The binding site on this target, a carboxypeptidase regulatory-like domain-containing protein from Pirellulales, posed a problem of mixed chemistry. It consisted mostly of loops, with leucines and prolines scattered among polar and charged residues, so a binder had to cover nonpolar patches while satisfying nearby hydrogen-bonding groups. Every structure and outcome described here was predicted by computation, and none was measured.

Target sequence: MAQMKLFALTLAVFTLSVSGCSQPTRLNEAPMSVNGKVSQGGQPLGDVQVSFQPLEQGHPVSLTVNADGTFQGELIPGNYAYFVAKSATPKSEAAIKKIDPKYLEANLTRSIDVQPGQELAIALD

Starting 93-residue minibinder: GSFAEDVRRELREEFGDKVRVREERLDDGSTEITIEVDIKGKSEAEAKEVLQKIMKVVYRLFQKHFPGLSLSSIYFKIKFEDGKLKIELEYKA

In silico complex, binder last:
């Protein structure tokens, strides 16, 4: 199965404006602003997307990672699996080639807890 | 078939009688799908593998059935309890 194709489609969808305005009315958890950084081998890894797959609750979220490795977005607090994918920018072709392919597909053992006040550190080591 | 019917069919091909899929239309026009899988006797790692297989099917079929909708439009609630994996997903199509 083409894991990259599935998650690449996920990344494209996350650039749409729907994620910020259409919260379910039945749930009490509000999304919160998050900041984070992506690195590989101690170096910032930018011009990619980082995707978050809920393991407890929330929305699948894909965030564009800036050239300096930073990203911002909104996530409902909880535990998420994460992976990296190509962004829409032309620079992302080269950026993706630098990444160990294992980080280009979801793996539920690679997870992060998203909590208030915590900067998200995504290290692809 | 519908999204829910295709999800049920594919998951029953994989998990047989261990999986149940229910669909409910809510008063606000959204749809809730509940997927329950019997995971008795499975290790934590095996249960996570089951979750990953289910999510792959859900995402692929959602994009097939609703190509104009973002996957971020789906709200998930996921629980491992009493030998079961329960996945609730809600979306508005």
């Amino acid at each position: 199965m083409a894991q990259m194709k599935l998650f690449a489609l996920t990344l494209a969808v996350f650039t749409l404006s729907v994620s910020g305005c259409s919260q379910p009315t039945r749930l009490n958890e509000a999304p919160m602003s998050v900041n984070g950084k992506v690195s590989q081998g101690g170096q910032p890894l930018g011009d990619v997307q980082v995707s978050f797959q809920p393991l407890e609750q929330g929305h699948p979220v894909s965030l564009t990672v800036n050239a300096d490795g930073t990203f911002q977005g909104e996530l409902i607090p909880g535990n998420y699996a994460y992976f990296v994918a190509k962004s829409a920018t032309p620079k992302s072709e080269a950026a993706i080639k630098k990444i160990d392919p294992k980080y280009l597909e979801a793996n539920l053992t690679r997870s992060i807890d998203v909590q208030p006040g915590q900067e998200l550190a995504i290290a692809l080591d | 078939g519908s999204f829910a019917e295709d999800v049920r069919r594919e998951l029953r091909e994989e998990f047989g009688d261990k999986v149940r899929v229910r669909e409910e239309r809510l008063d606000d026009g959204s749809t809730e799908i509940t997927i329950e899988v019997d995971i008795k006797g499975k290790s934590e790692a095996e249960a996570k593998e089951v979750l990953q297989k289910i999510m792959k099917v859900v995402y692929r079929l959602f994009q097939k059935h609703f190509p104009g909708l973002s996957l971020s439009s789906i709200y998930f609630k996921i629980k491992f309890e009493d030998g079961k994996l329960k996945i609730e997903l809600e979306y508005k199509a």

In the starting model, K48, L51 and Q52 of the binder's second helix surrounded target L108, and Q52 also hydrogen-bonded to the backbone of target A106. Further along, M55 met target Q53 and Y59 met target P60. The backbones of loop residues S72 and I74 bonded to target H59, while F76 and I78, in the third strand, paired backbone to backbone with target G58 and E56. Each trial was compared with the reference, the best design up to that point. Residues belong to the binder unless marked as the target's.

Trial 1, L26F/Y59D, ranked far worse than the starting design. F26, in the first strand, reached target P24, but D59 gave up the contact with target P60, and the pose shifted. A short, charged side chain was plausibly a poor substitute for a ring beside proline, although F26 may have contributed.

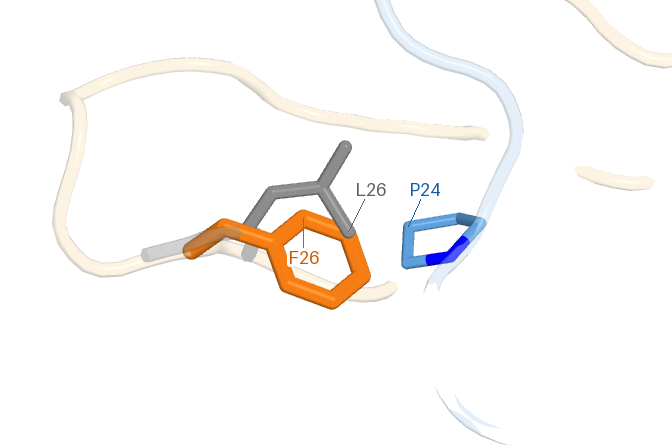
L26F near target P24, with the old binder laid onto the new pose; close-ups show old side chains in gray, new ones in orange and target residues in blue. These views use one predicted model apiece and draw its polar contacts as dashes; the text follows the consensus of the predictions, so the two can differ.

In trial 2, E32Q/Q63M left the ranking about the same. Neither original residue had a steady target contact. Q32, in the second strand, only grazed target L27, and M63 on the helix found no partner, so the interface changed little.

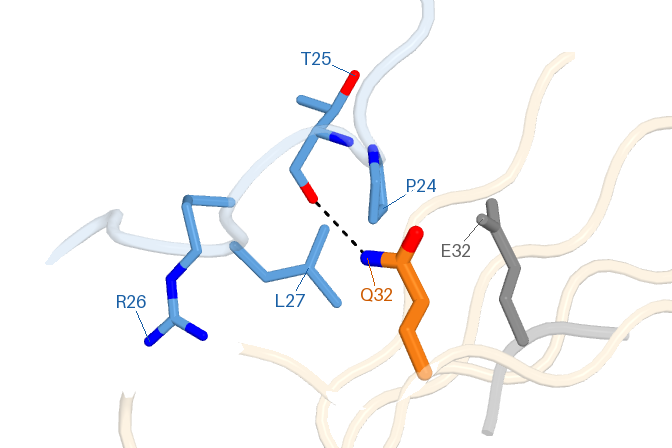
E32Q with target P24, T25, R26 and L27.

M55F/F76L, in trial 3, ranked better and became the reference. F55 kept the contact with target Q53 and extended to target L108, while the smaller L76 preserved the contacts with target P54 and P60 and the backbone bond to target G58. As the pose shifted, Y59 hydrogen-bonded to target Q53 and I78 reached target P54. A larger residue on the helix and a smaller one on the strand may have fitted together more snugly, but neither replacement was tested alone.

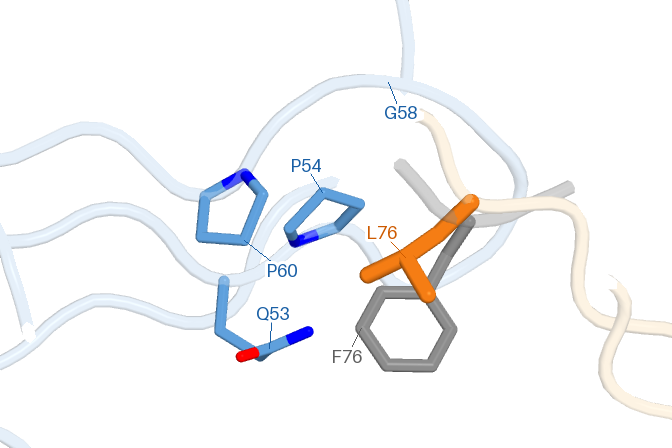
F76L with target Q53, P54, G58 and P60.

Trial 4 introduced L51V/I78M and ranked worse. V51 still touched target L108, and M78 retained the backbone pairing, but it packed only against target L55, where isoleucine had also covered target P54 and E56. In the shifted pose, F55 left target L108 and Q52 moved its hydrogen bond from target A106 to the target L108 backbone. Flexible methionine perhaps filled the space less well than branched isoleucine.

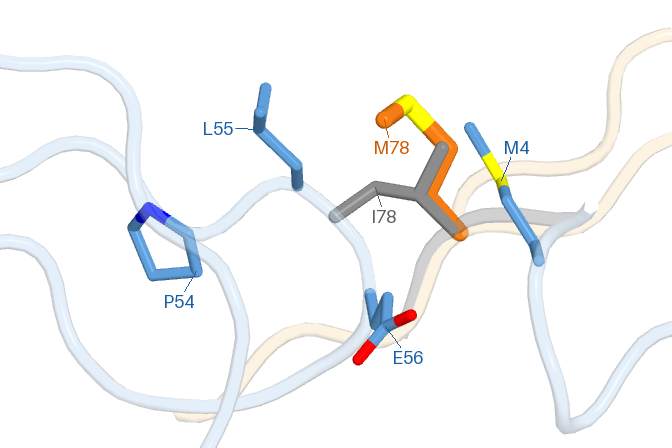
I78M with target P54, L55 and E56, the old binder laid onto the new pose.

With L71A/S73F, trial 5 ranked far worse. Both replacements lay in the loop before the third strand. A71 stayed against target P60, whereas F73 lost serine's marginal contact with target H59. The pose moved, and I78 no longer packed against target P54 or E56, suggesting that a disturbed loop had unsettled the adjoining strand.

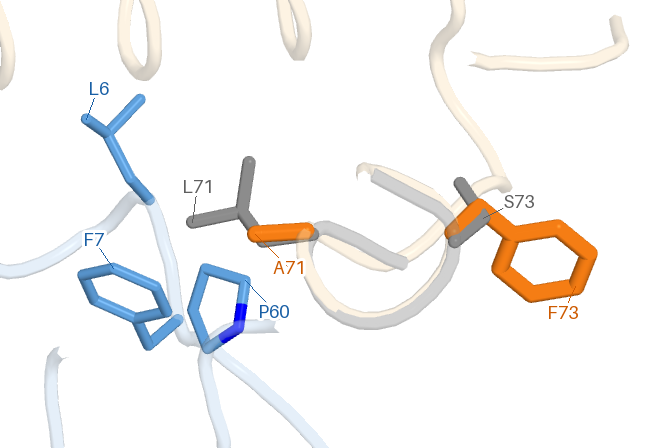
S73F and L71A with target L6, F7 and P60, the old binder laid onto the new pose.

Q52I/L71F ranked worse in trial 6. I52 remained beside target L108 but had no amide with which to bond to target A106. F71 only brushed target P60, so its extra bulk apparently bought no useful packing. The pose shifted, separating F55 from target L108.

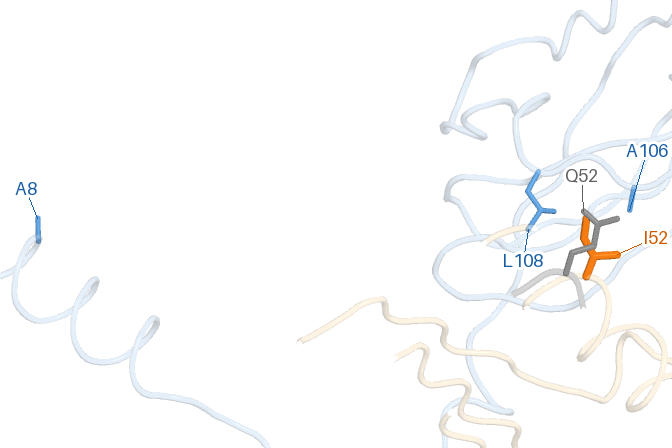
Q52I with target A8, A106 and L108.

In trial 7, L71I/K77M ranked better, and the reference now took on both replacements. I71 maintained the contact with target P60. K77, on the third strand, had hardly reached target E56 and Q57, whereas M77 lay against target R26. The shifted pose also brought Y75 to target R26, and L26 and D28 to target T25, although L76 left target P60. Methionine could plausibly rest along the arginine without the repulsion a lysine would meet, but its share of the gain was not isolated.

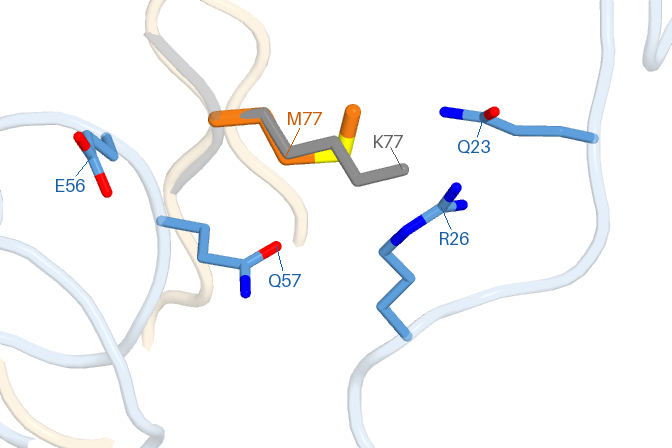
K77M with target Q23, R26, E56 and Q57, the old binder laid onto the new pose.

Trial 8, E32R/L76Y, ranked worse. E32 had by then acquired a hydrogen bond to target Q23, and R32 traded it for a positive charge close to target R26, a likely penalty despite a new salt bridge from E88 to that arginine. Y76 kept the backbone bond and reached target P60, but I78 lost target P54, possibly through crowding by the ring.

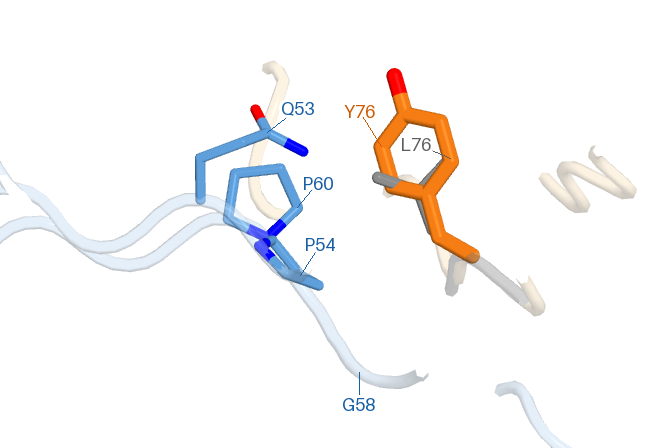
L76Y with target Q53, P54, G58 and P60.

The Q52Y/I78R variant of trial 9 ranked far worse. Y52 lost the hydrogen bond to target A106 and scarcely met target L108. R78 held on to target E56 but abandoned target P54 and L55, and the pose shifted. Even beside a glutamate, this position seemed better suited to a nonpolar side chain than a positive one.

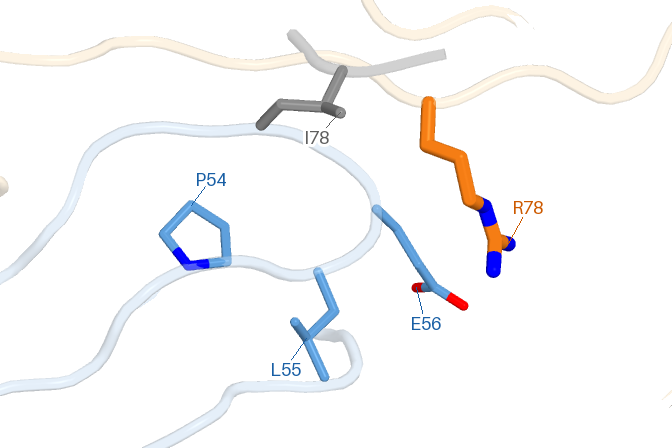
I78R with target P54, L55 and E56.

D28A/Y59F, in trial 10, made no real difference to the ranking. A28 touched target T25, as the loop aspartate had. F59 lost both the hydrogen bond and the packing with target Q53 but stayed against target P60. Together with trial 1, this suggested that the ring mattered more than its hydroxyl.

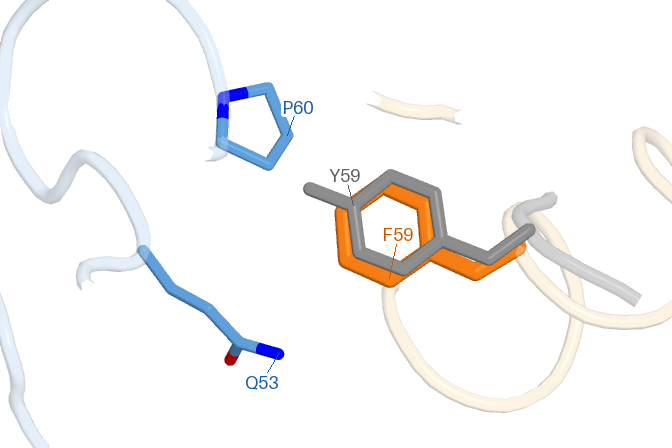
Y59F with target Q53 and P60.

Trial 11 combined S30V/I78W and ranked far worse. V30, in the second strand, made firmer contact with target T25 and L27 than serine had, and W78 added a hydrogen bond to the target L55 backbone. However, W78 lost target P54, F55 lost target L108, and D28 and E90 lost target T25 and L27, respectively. The indole may have been too large to let the surrounding residues settle.

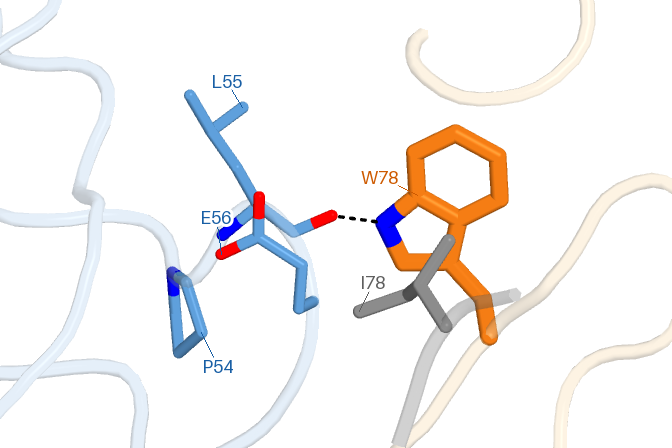
I78W with target P54, L55 and E56.

In trial 12, L26F/L76R ranked far worse. F26 lost leucine's contact with target T25. R76 kept the backbone pairing and formed new hydrogen bonds to target Q53 and the target P54 backbone, but the pose shifted and F55 came away from target Q53. Those bonds may not have repaid the cost of bringing a charge into the interface; F26, shared with trial 1, was also a possible cause.

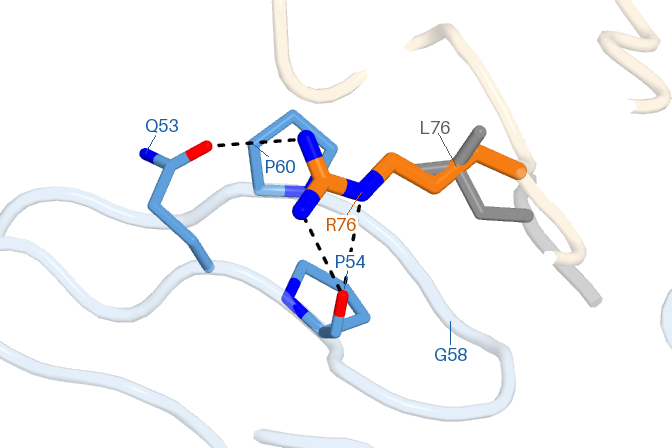
L76R with target Q53, P54, G58 and P60.

R22F/L51H ranked worse in trial 13. Position 22, in the first strand, had no steady target contact before or after. H51 touched target L55 as well as target L108, while F55 lost the latter. A polar imidazole was probably a poor match for these leucines.

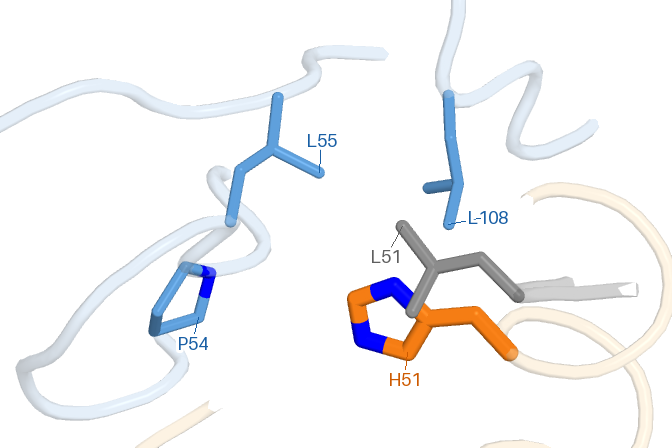
L51H with target P54, L55 and L108.

Trial 14, I74V/I78G, ranked far worse, and the complex could not be modelled with confidence. The new contacts were therefore unknown. I74 had bonded through its backbone to target H59, and I78 had covered target P54, L55 and E56. Glycine presumably removed that packing and loosened the strand.

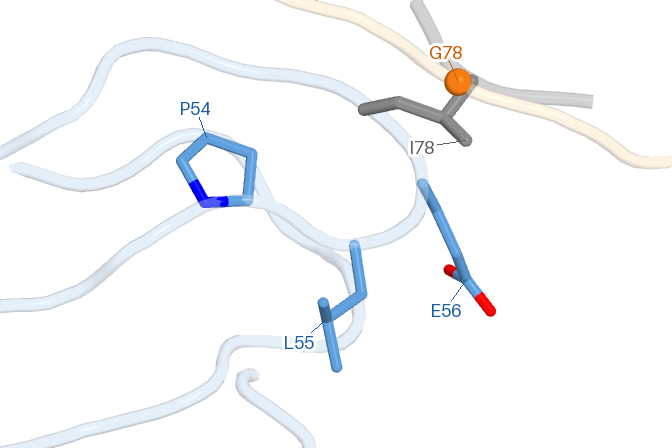
I78G with target P54, L55 and E56, the variant laid onto the earlier design's pose.

For K48Y/L51M, in trial 15, the ranking was essentially unchanged. Y48 lay against target L108 and T109, as lysine had, and M51 preserved the contact with target L108. This end of the helix appeared to accept other side chains that offered comparable nonpolar surface.

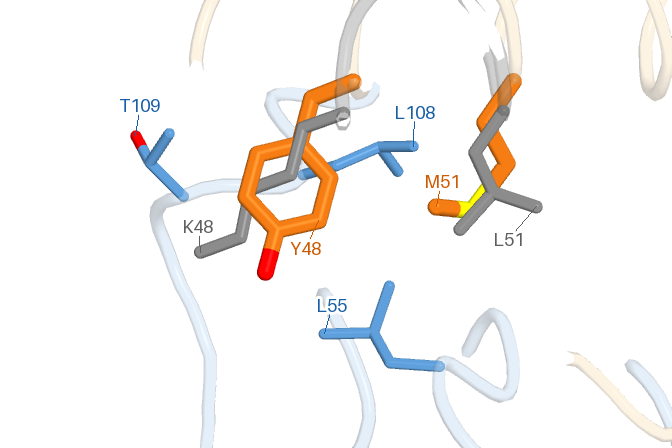
K48Y and L51M with target L55, L108 and T109.

Trial 16, L51V/F55L, ranked worse. V51 still met target L108, but L55 reached only target Q53, and K48 lost target T109. Shortening both helix residues probably left target L108 less well covered.

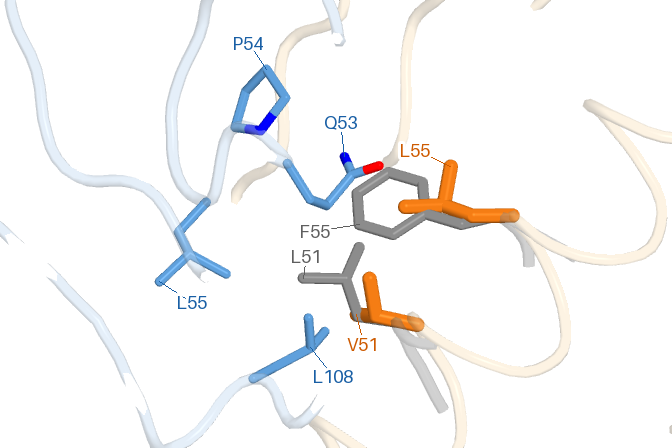
F55L and L51V with target Q53, P54, L55 and L108.

The best design overall was that of trial 7, carrying M55F/L71I/F76L/K77M. It ranked far better than the starting design, and its interface was predicted with confidence.

Final sequence: GSFAEDVRRELREEFGDKVRVREERLDDGSTEITIEVDIKGKSEAEAKEVLQKIFKVVYRLFQKHFPGLSISSIYLMIKFEDGKLKIELEYKA

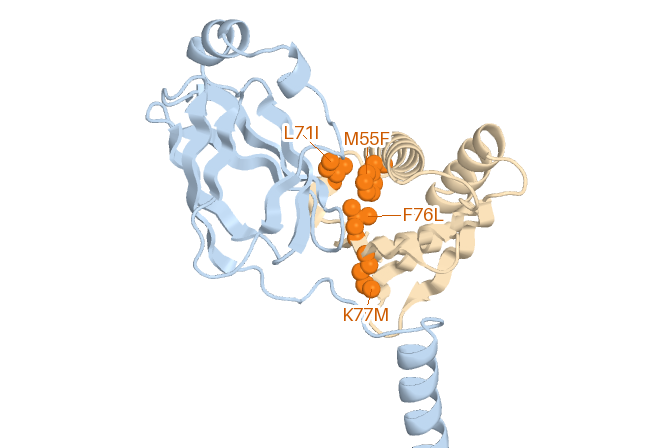
The final complex, with the target in pale blue, the binder in pale orange and side chains that differ from the start as orange spheres.

Although replacements were always tested in pairs, the predictions favored a consistent arrangement. The third strand paired with the backbones of target G58 and E56 and carried medium-sized aliphatic residues: leucine at 76 and isoleucine at 78 against target P54, and methionine at 77 beside target R26, next to the broadly contacting Y75. Isoleucine at 71 and an aromatic ring at 59 covered target P60. On the helix, the predictions favored leucine or methionine at 51 and phenylalanine at 55 around target L108, with glutamine at 52 bonding to the target A106 backbone. Positions 28, 48 and 63 appeared more tolerant.

The predictions disfavored every replacement tried at 52 and 78, tyrosine or arginine at 76, valine or histidine at 51, aspartate at 59, alanine or phenylalanine at 71, phenylalanine at 26 or 73, and arginine at 32 near target R26. Overall, they favored close nonpolar packing around an intact backbone pairing over extra hydrogen bonds gained at the expense of that fit.